Q: What is the target?

A: A sulfurase from an unclassified Pseudonocardia, possibly just one domain. All structures and binding effects here are computed, not measured.

Q: The target reads: MNVLGLHVAAERGGPMHDVERVEVLAGSGVVGDRYFGTRHRHVSVQSRDELDAAAAELGAPVPSGRTRRTVTLDHGIVPTTPGTKLRLGGVELEVVRRAAPCRVMETAVGPGARRALHDRGGAVCRVLSSGTIAVGDAAAVVDAAVAAPPSADRGLRRGAAPDQ
The starting 80-residue minibinder reads: PNPYSEAADDEGAPEELEEINPEAYPQLLRMYRKAQREYAASGGASERRRAEMRLMLPNMPILLRRLKRLLRAQRRRRNQ

The predicted pose of the binder on its target:
Amino acid sequence: MNVLGLHVAAERGGPMHDVERVEVLAGSGVVGDRYFGTRHRHVSVQSRDELDAAAAELGAPVPSGRTRRTVTLDHGIVPTTPGTKLRLGGVELEVVRRAAPCRVMETAVGPGARRALHDRGGAVCRVLSSGTIAVGDAAAVVDAAVAAPPSADRGLRRGAAPDQ
Amino acid sequence: PNPYSEAADDEGAPEELEEINPEAYPQLLRMYRKAQREYAASGGASERRRAEMRLMLPNMPILLRRLKRLLRAQRRRRNQ
């Protein structure tokens, strides 16, 4: 998996821009994006494969620029289970929840898009580490049980303060 | 109606009710001051770094003002 695209807007409801890289700050999110500074809504991640599957069900294209998500991955399935960790380049993210389809996306794509994207719209993540995410960066699901021994640095324990 | 406006805020709450990380403002301010110093330092930055700063610097004052406004609104709610 690699980062295929990055999309940001400086203001809510404002125009989305495709950018080649973003700076992210731990606990605060993407510098230059409308959600910077929120507690948990920092980075939304979607996959071209999931958008293509939604497009097939819908019978119409689902362009990545119309979904107002932050990161588009080139292929794969974006996990939506809260607590799951992702690494995009040198940046660690934690899944907060499934990214729910919005009414604006359904209007732009067409009737049925909300159903088609229900389990295919990706995830909303919080930023665990500061760094840079760039188009072309490697992306991976990182799980202490899968990727590293369970006794190592588990970001979930550091984020276990009861603010969920 | 503006469909992008609705999509951005489909969570149903005004931006002023959003819970804000109080560390976000000092984090962004430090980054902005560092970027200003780097951009002012002539001749040292790569073309890639210069392109990054051209994208980042104009938006940072806008974000700083927005964060300060949101933090004031958050303090008022907690002080009611």
Where do they meet?

A: Mostly on the target's loops, which offer exposed backbone, hydrophobic V31 and F36, and arginines including R12, R39 and R41. The binder covers this site with a long acidic loop and two helices.

Q: Is predicted binding lower or higher after N21D in the binder?

A: Lower. This loop asparagine hydrogen-bonds to the target's S28 and G27 backbone. Aspartate keeps only the backbone pairing with target G37, probably because it lacks the amide's hydrogen-bond donor.

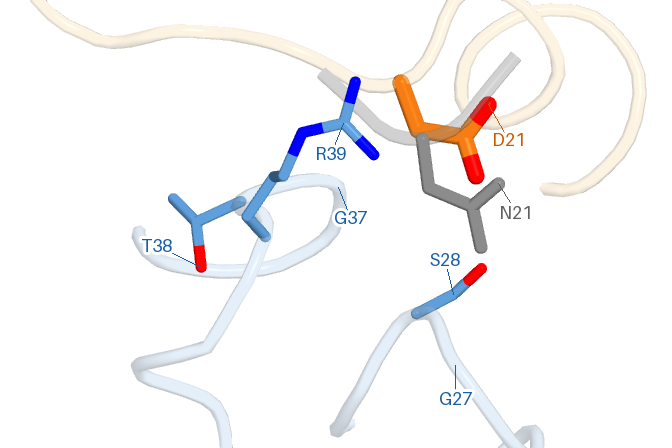
N21D near target G27, S28 and G37, with the old side chain gray, the new one orange and target residues blue. In every panel, a dashed line is a polar contact in that particular model; the text follows the consensus of the predictions, so the two can differ.

Q: Characterise the predicted outcome of E23A.

A: Essentially unchanged binding. Either side chain at this first-helix position only grazes target S28, so the charge seems dispensable.

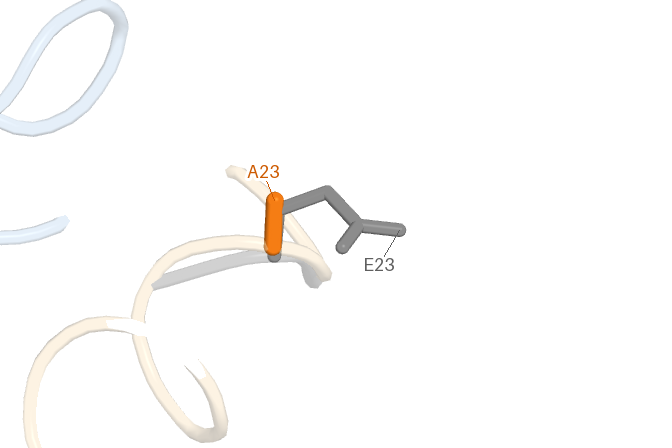
E23A, with no target residue near enough to draw.

Q: Does A24I+R66K improve predicted binding?

A: No, it is a large regression, with no reliable docked structure. In the starting design, first-helix A24 lies lightly against target S28, F36 and G37, while second-helix R66 hydrogen-bonds to the target's R34 backbone. Isoleucine may crowd its space, or lysine may miss that bond; the two effects cannot be separated.

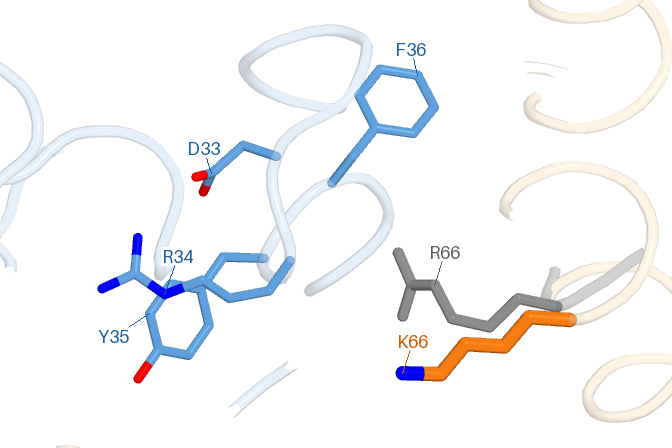
R66K beside target D33, R34, Y35 and F36.

Q: Is binding expected to fall or rise with Y4D?

A: Neither, to speak of. The loop tyrosine has no lasting contact, whereas aspartate forms a salt bridge with target R114. Binder E15 also comes away from target R12, so gains and losses may cancel.

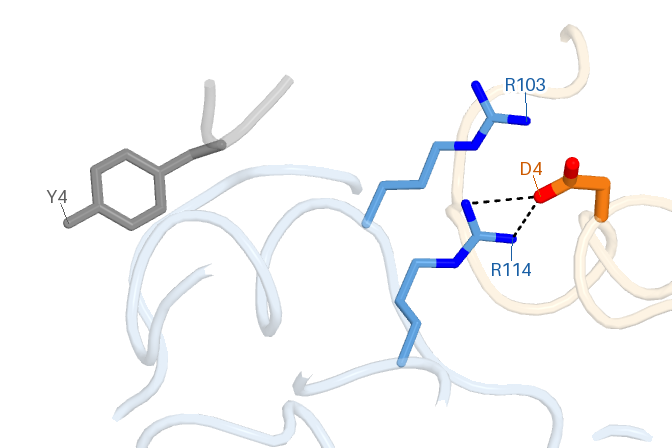
Y4D near target R103 and R114, with the old binder overlaid on the new pose.

Q: What is the predicted effect of D10E+E11Y?

A: Much the same binding, though the pose shifts. In the loop, D10 brushes target C102, and glutamate also brushes target R41. Binder E11 has no stable partner, and tyrosine merely skims target V104. Such glancing contacts probably add little.

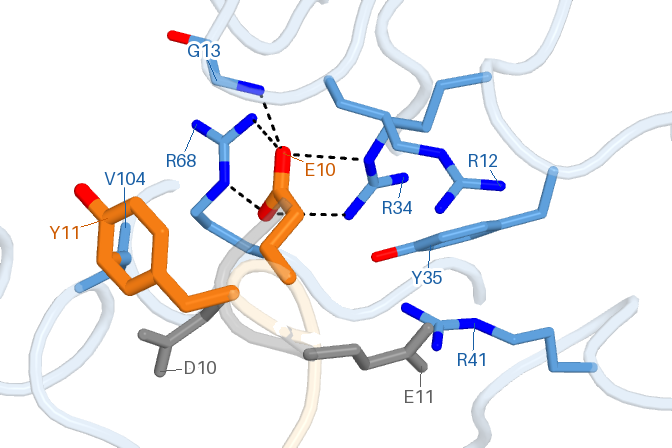
D10E+E11Y near target R34, R41 and V104, with the old binder overlaid on the new pose.

Q: Is L28Y an improvement in the models?

A: No, it is neither better nor worse. This first-helix leucine rests on target F36. Tyrosine keeps that contact, reaches target V31 and G32, and hydrogen-bonds to G32's backbone. Binder Q27 loses its bond to target A26, perhaps offsetting the gain.

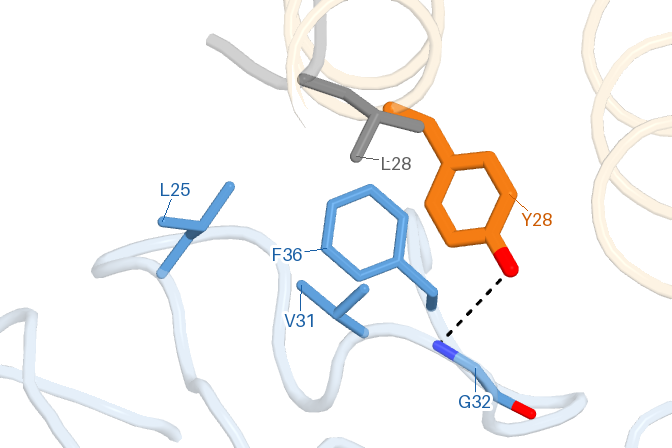
L28Y among target L25, V31, G32 and F36.

Q: Does N59I lower or raise predicted binding?

A: It raises it, and this variant becomes the current lead. The second-helix asparagine grazes target A10, and isoleucine makes no consistent contact, so the position itself offers no explanation. Elsewhere, binder E19 gains a salt bridge with target R39, and binder E11 settles against target R34.

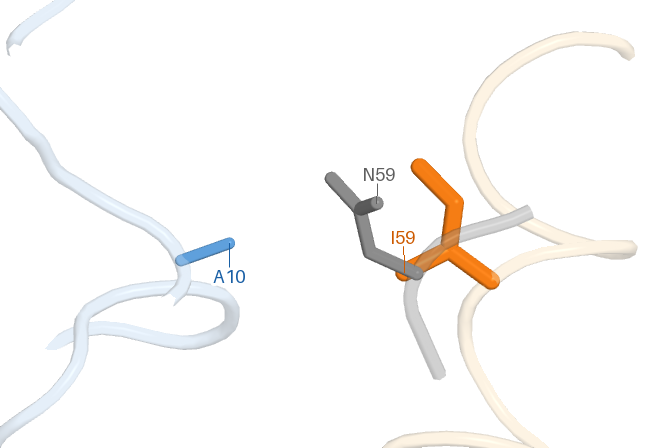
N59I beside target A10.

Q: How does M31A+P58S fare in the predictions?

A: Binding improves, making this the current lead, with N59I retained. First-helix M31 lies against target E23, L25 and V31, which alanine hardly reaches. Salt bridges appear from binder K34 to target E23 and from binder E15 to target R12, while binder E52 loses one with target R21.

Neither residue at position 58 holds a target contact, though removing proline may relax the second helix. Alanine might let the binder settle differently, but neither substitution can be credited alone.

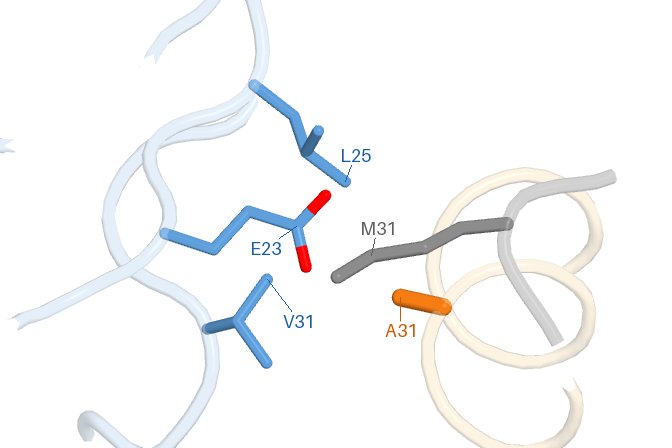
M31A facing target E23, L25 and V31.

Q: Does A24R improve modelled binding?

A: No, it is far worse. In the current lead, A24 nestles against target F36. Arginine instead meets target G37 and hydrogen-bonds to G27 and S28, but binder E15 and E19 lose their salt bridges to target R12 and R39. Its bulk probably disturbs the neighbouring loop's fit.

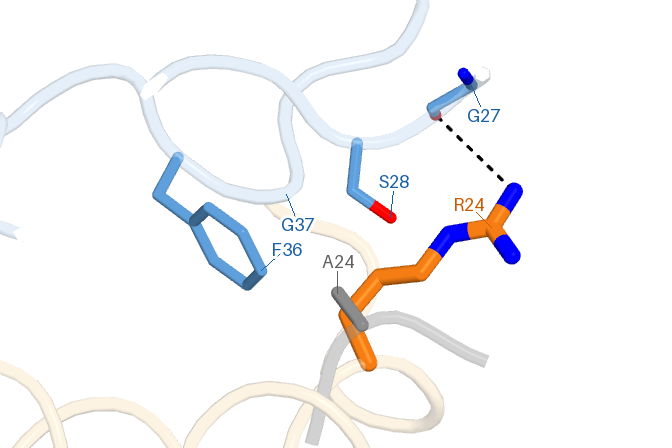
A24R among target G27, S28, F36 and G37.

Q: Is predicted binding lower or higher after Y4W+I59N?

A: About the same. Neither aromatic residue at position 4 engages the target steadily. I59 now sits against target A10 and G32, as does the restored asparagine, which adds a hydrogen bond to G32's backbone. Isoleucine's earlier advantage may therefore depend on its surroundings, though the accompanying Y4W clouds the comparison.

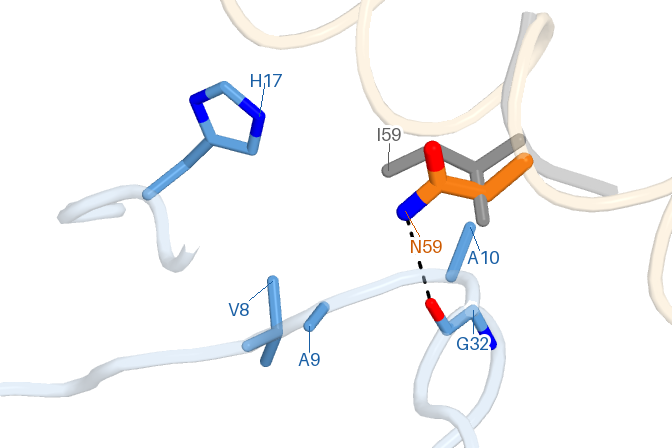
I59N near target A10, H17 and G32.

Q: Characterise the computed outcome of Y4P.

A: No real change in binding. Like tyrosine, proline finds no lasting partner, suggesting that this end of the loop contributes little.

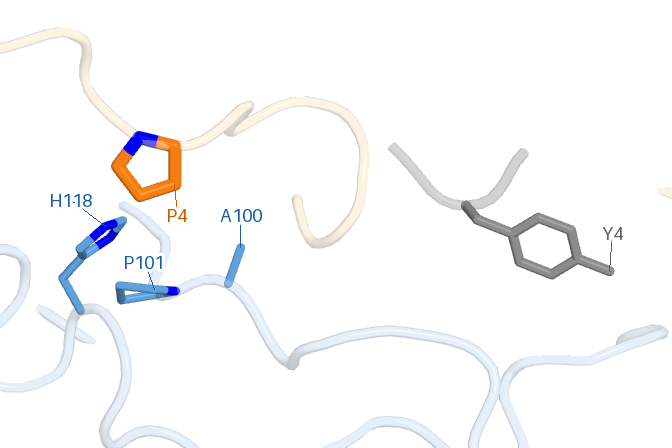
Y4P near target A100, P101 and H118, with the old binder overlaid on the new pose.

Q: Is Q27P predicted to be an improvement?

A: No, it is a large regression, and the binder cannot be confidently placed. Q27 lies against target L25 and hydrogen-bonds to S28 and the A26 backbone. Proline cannot supply those side-chain bonds and may also distort the first helix.

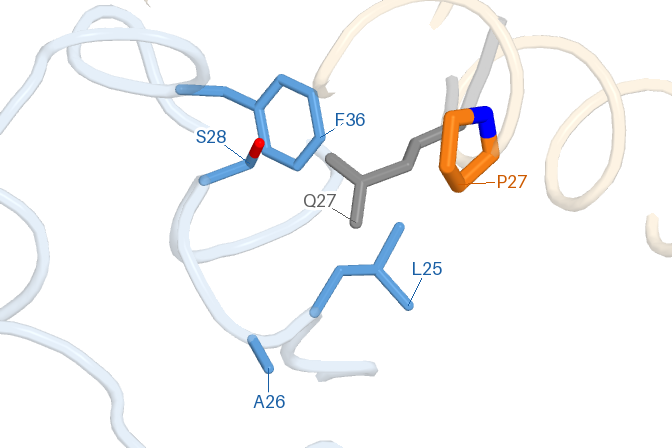
Q27P near target L25, A26, S28 and F36, with the variant overlaid on the earlier pose.

Q: Does expected binding drop or climb with I20E+A24L?

A: It drops sharply, leaving no trustworthy pose. The loop's I20 normally covers target G37, where a charge may be unwelcome, and leucine may overfill A24's space beside target F36. Either could be responsible, although crowding fits all the replacements at 24.

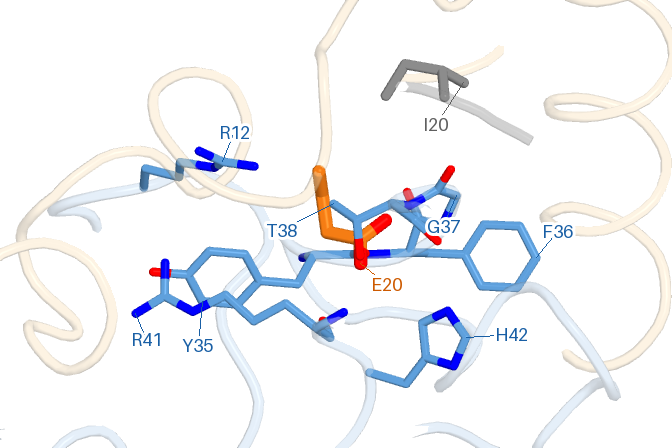
I20E near target F36, G37 and T38, with the variant overlaid on the earlier pose.

Q: What do the models make of E52I+I62N?

A: Impaired binding. Second-helix E52 contacts target V19 and E20 and hydrogen-bonds to the backbone of E20 and R21. Isoleucine keeps only the E20 contact. Further along, asparagine loses I62's faint touch on target E11. The missing hydrogen bonds are a plausible cause, but an unproven one.

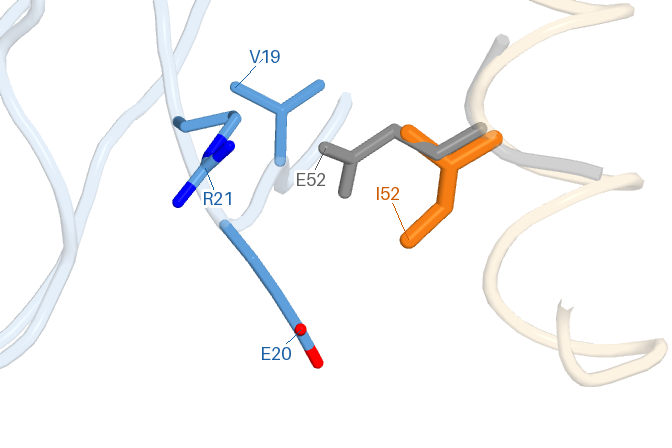
E52I beside target V19, E20 and R21.

Q: Does A8Y+E52I improve predicted binding?

A: No, it is much worse, and the binder docks differently. The loop's A8 loses its backbone hydrogen bond to target R41, position 52 loses its bonds to target E20 and R21, and neither new residue keeps a steady contact. E52I is common to both of these setbacks, but always has a companion substitution.

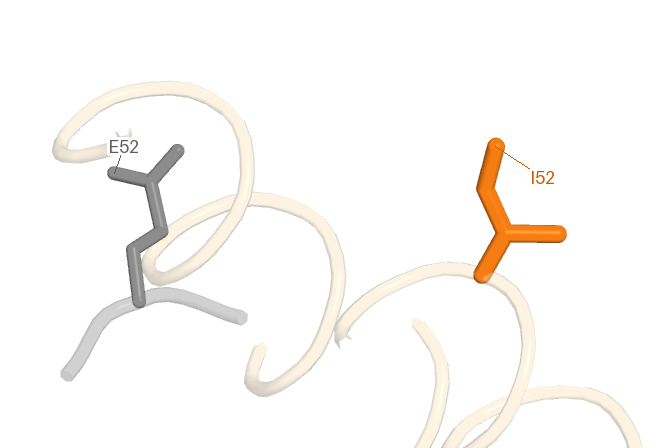
E52I with the old binder overlaid on the new pose and no target residue near enough to draw.

Q: Is computed binding lower or higher after D10N?

A: Neither; it is essentially level. Aspartate skims target R41, C102 and V104, and asparagine skims Y35, R41 and C102. The charge here appears unnecessary.

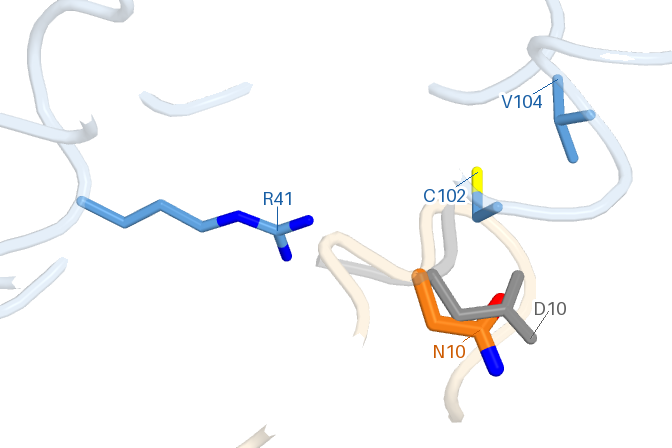
D10N near target R41, C102 and V104.

Q: Characterise the predicted outcome of S5I.

A: Binding stays about the same. Neither side chain at this loop position holds on to the target, so the added hydrophobic surface seems to go unused.

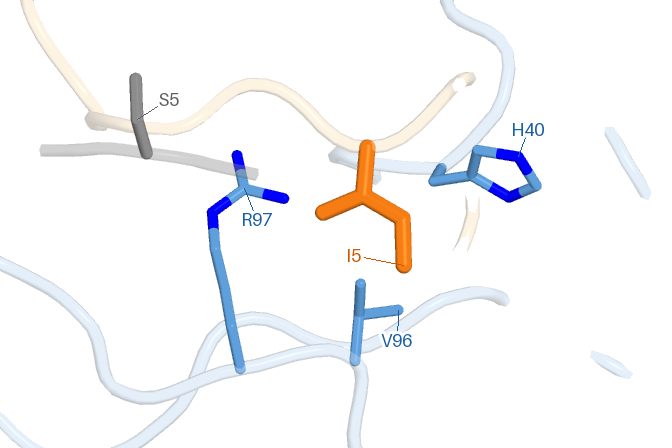
S5I near target H40, V96 and R97, with the old binder overlaid on the new pose.

Q: Which design comes out best overall?

A: M31A+P58S+N59I, with a confidently modelled interface and far better predicted binding than the start. Its sequence is: PNPYSEAADDEGAPEELEEINPEAYPQLLRAYRKAQREYAASGGASERRRAEMRLMLSIMPILLRRLKRLLRAQRRRRNQ

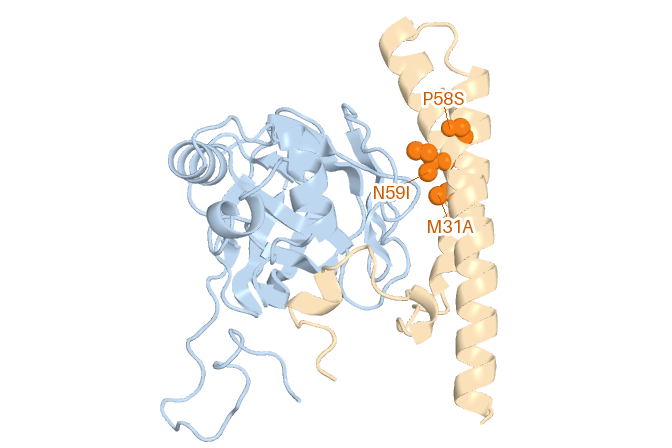
The final complex, with the target pale blue, the binder pale orange and the changed side chains as orange spheres.

Q: What does this target want from a binder?

A: The predictions favor a close fit around the target's stretch from L25 to G37: amides at binder 21 and 27 for hydrogen bonding, small alanine at 24, and leucine or tyrosine at 28 against target F36. Binder I20, L63 and L67 add hydrophobic packing, and R66 bonds to target backbone, though none is tested alone.

Around that core, they favor acidic binder residues at 9, 11, 15, 18 and 19 facing the target's arginines, and probably glutamate at 52 for the exposed target backbone. A31 and S58 are favored as a pair, and position 59 accepts isoleucine or, in the later setting, asparagine. Binder positions 4, 5, 10 and 23 look tolerant.

The predictions disfavor aspartate at 21, bulk at 24 and proline at 27. Extra contacts alone bring no assured gain, especially when established ones are lost in exchange.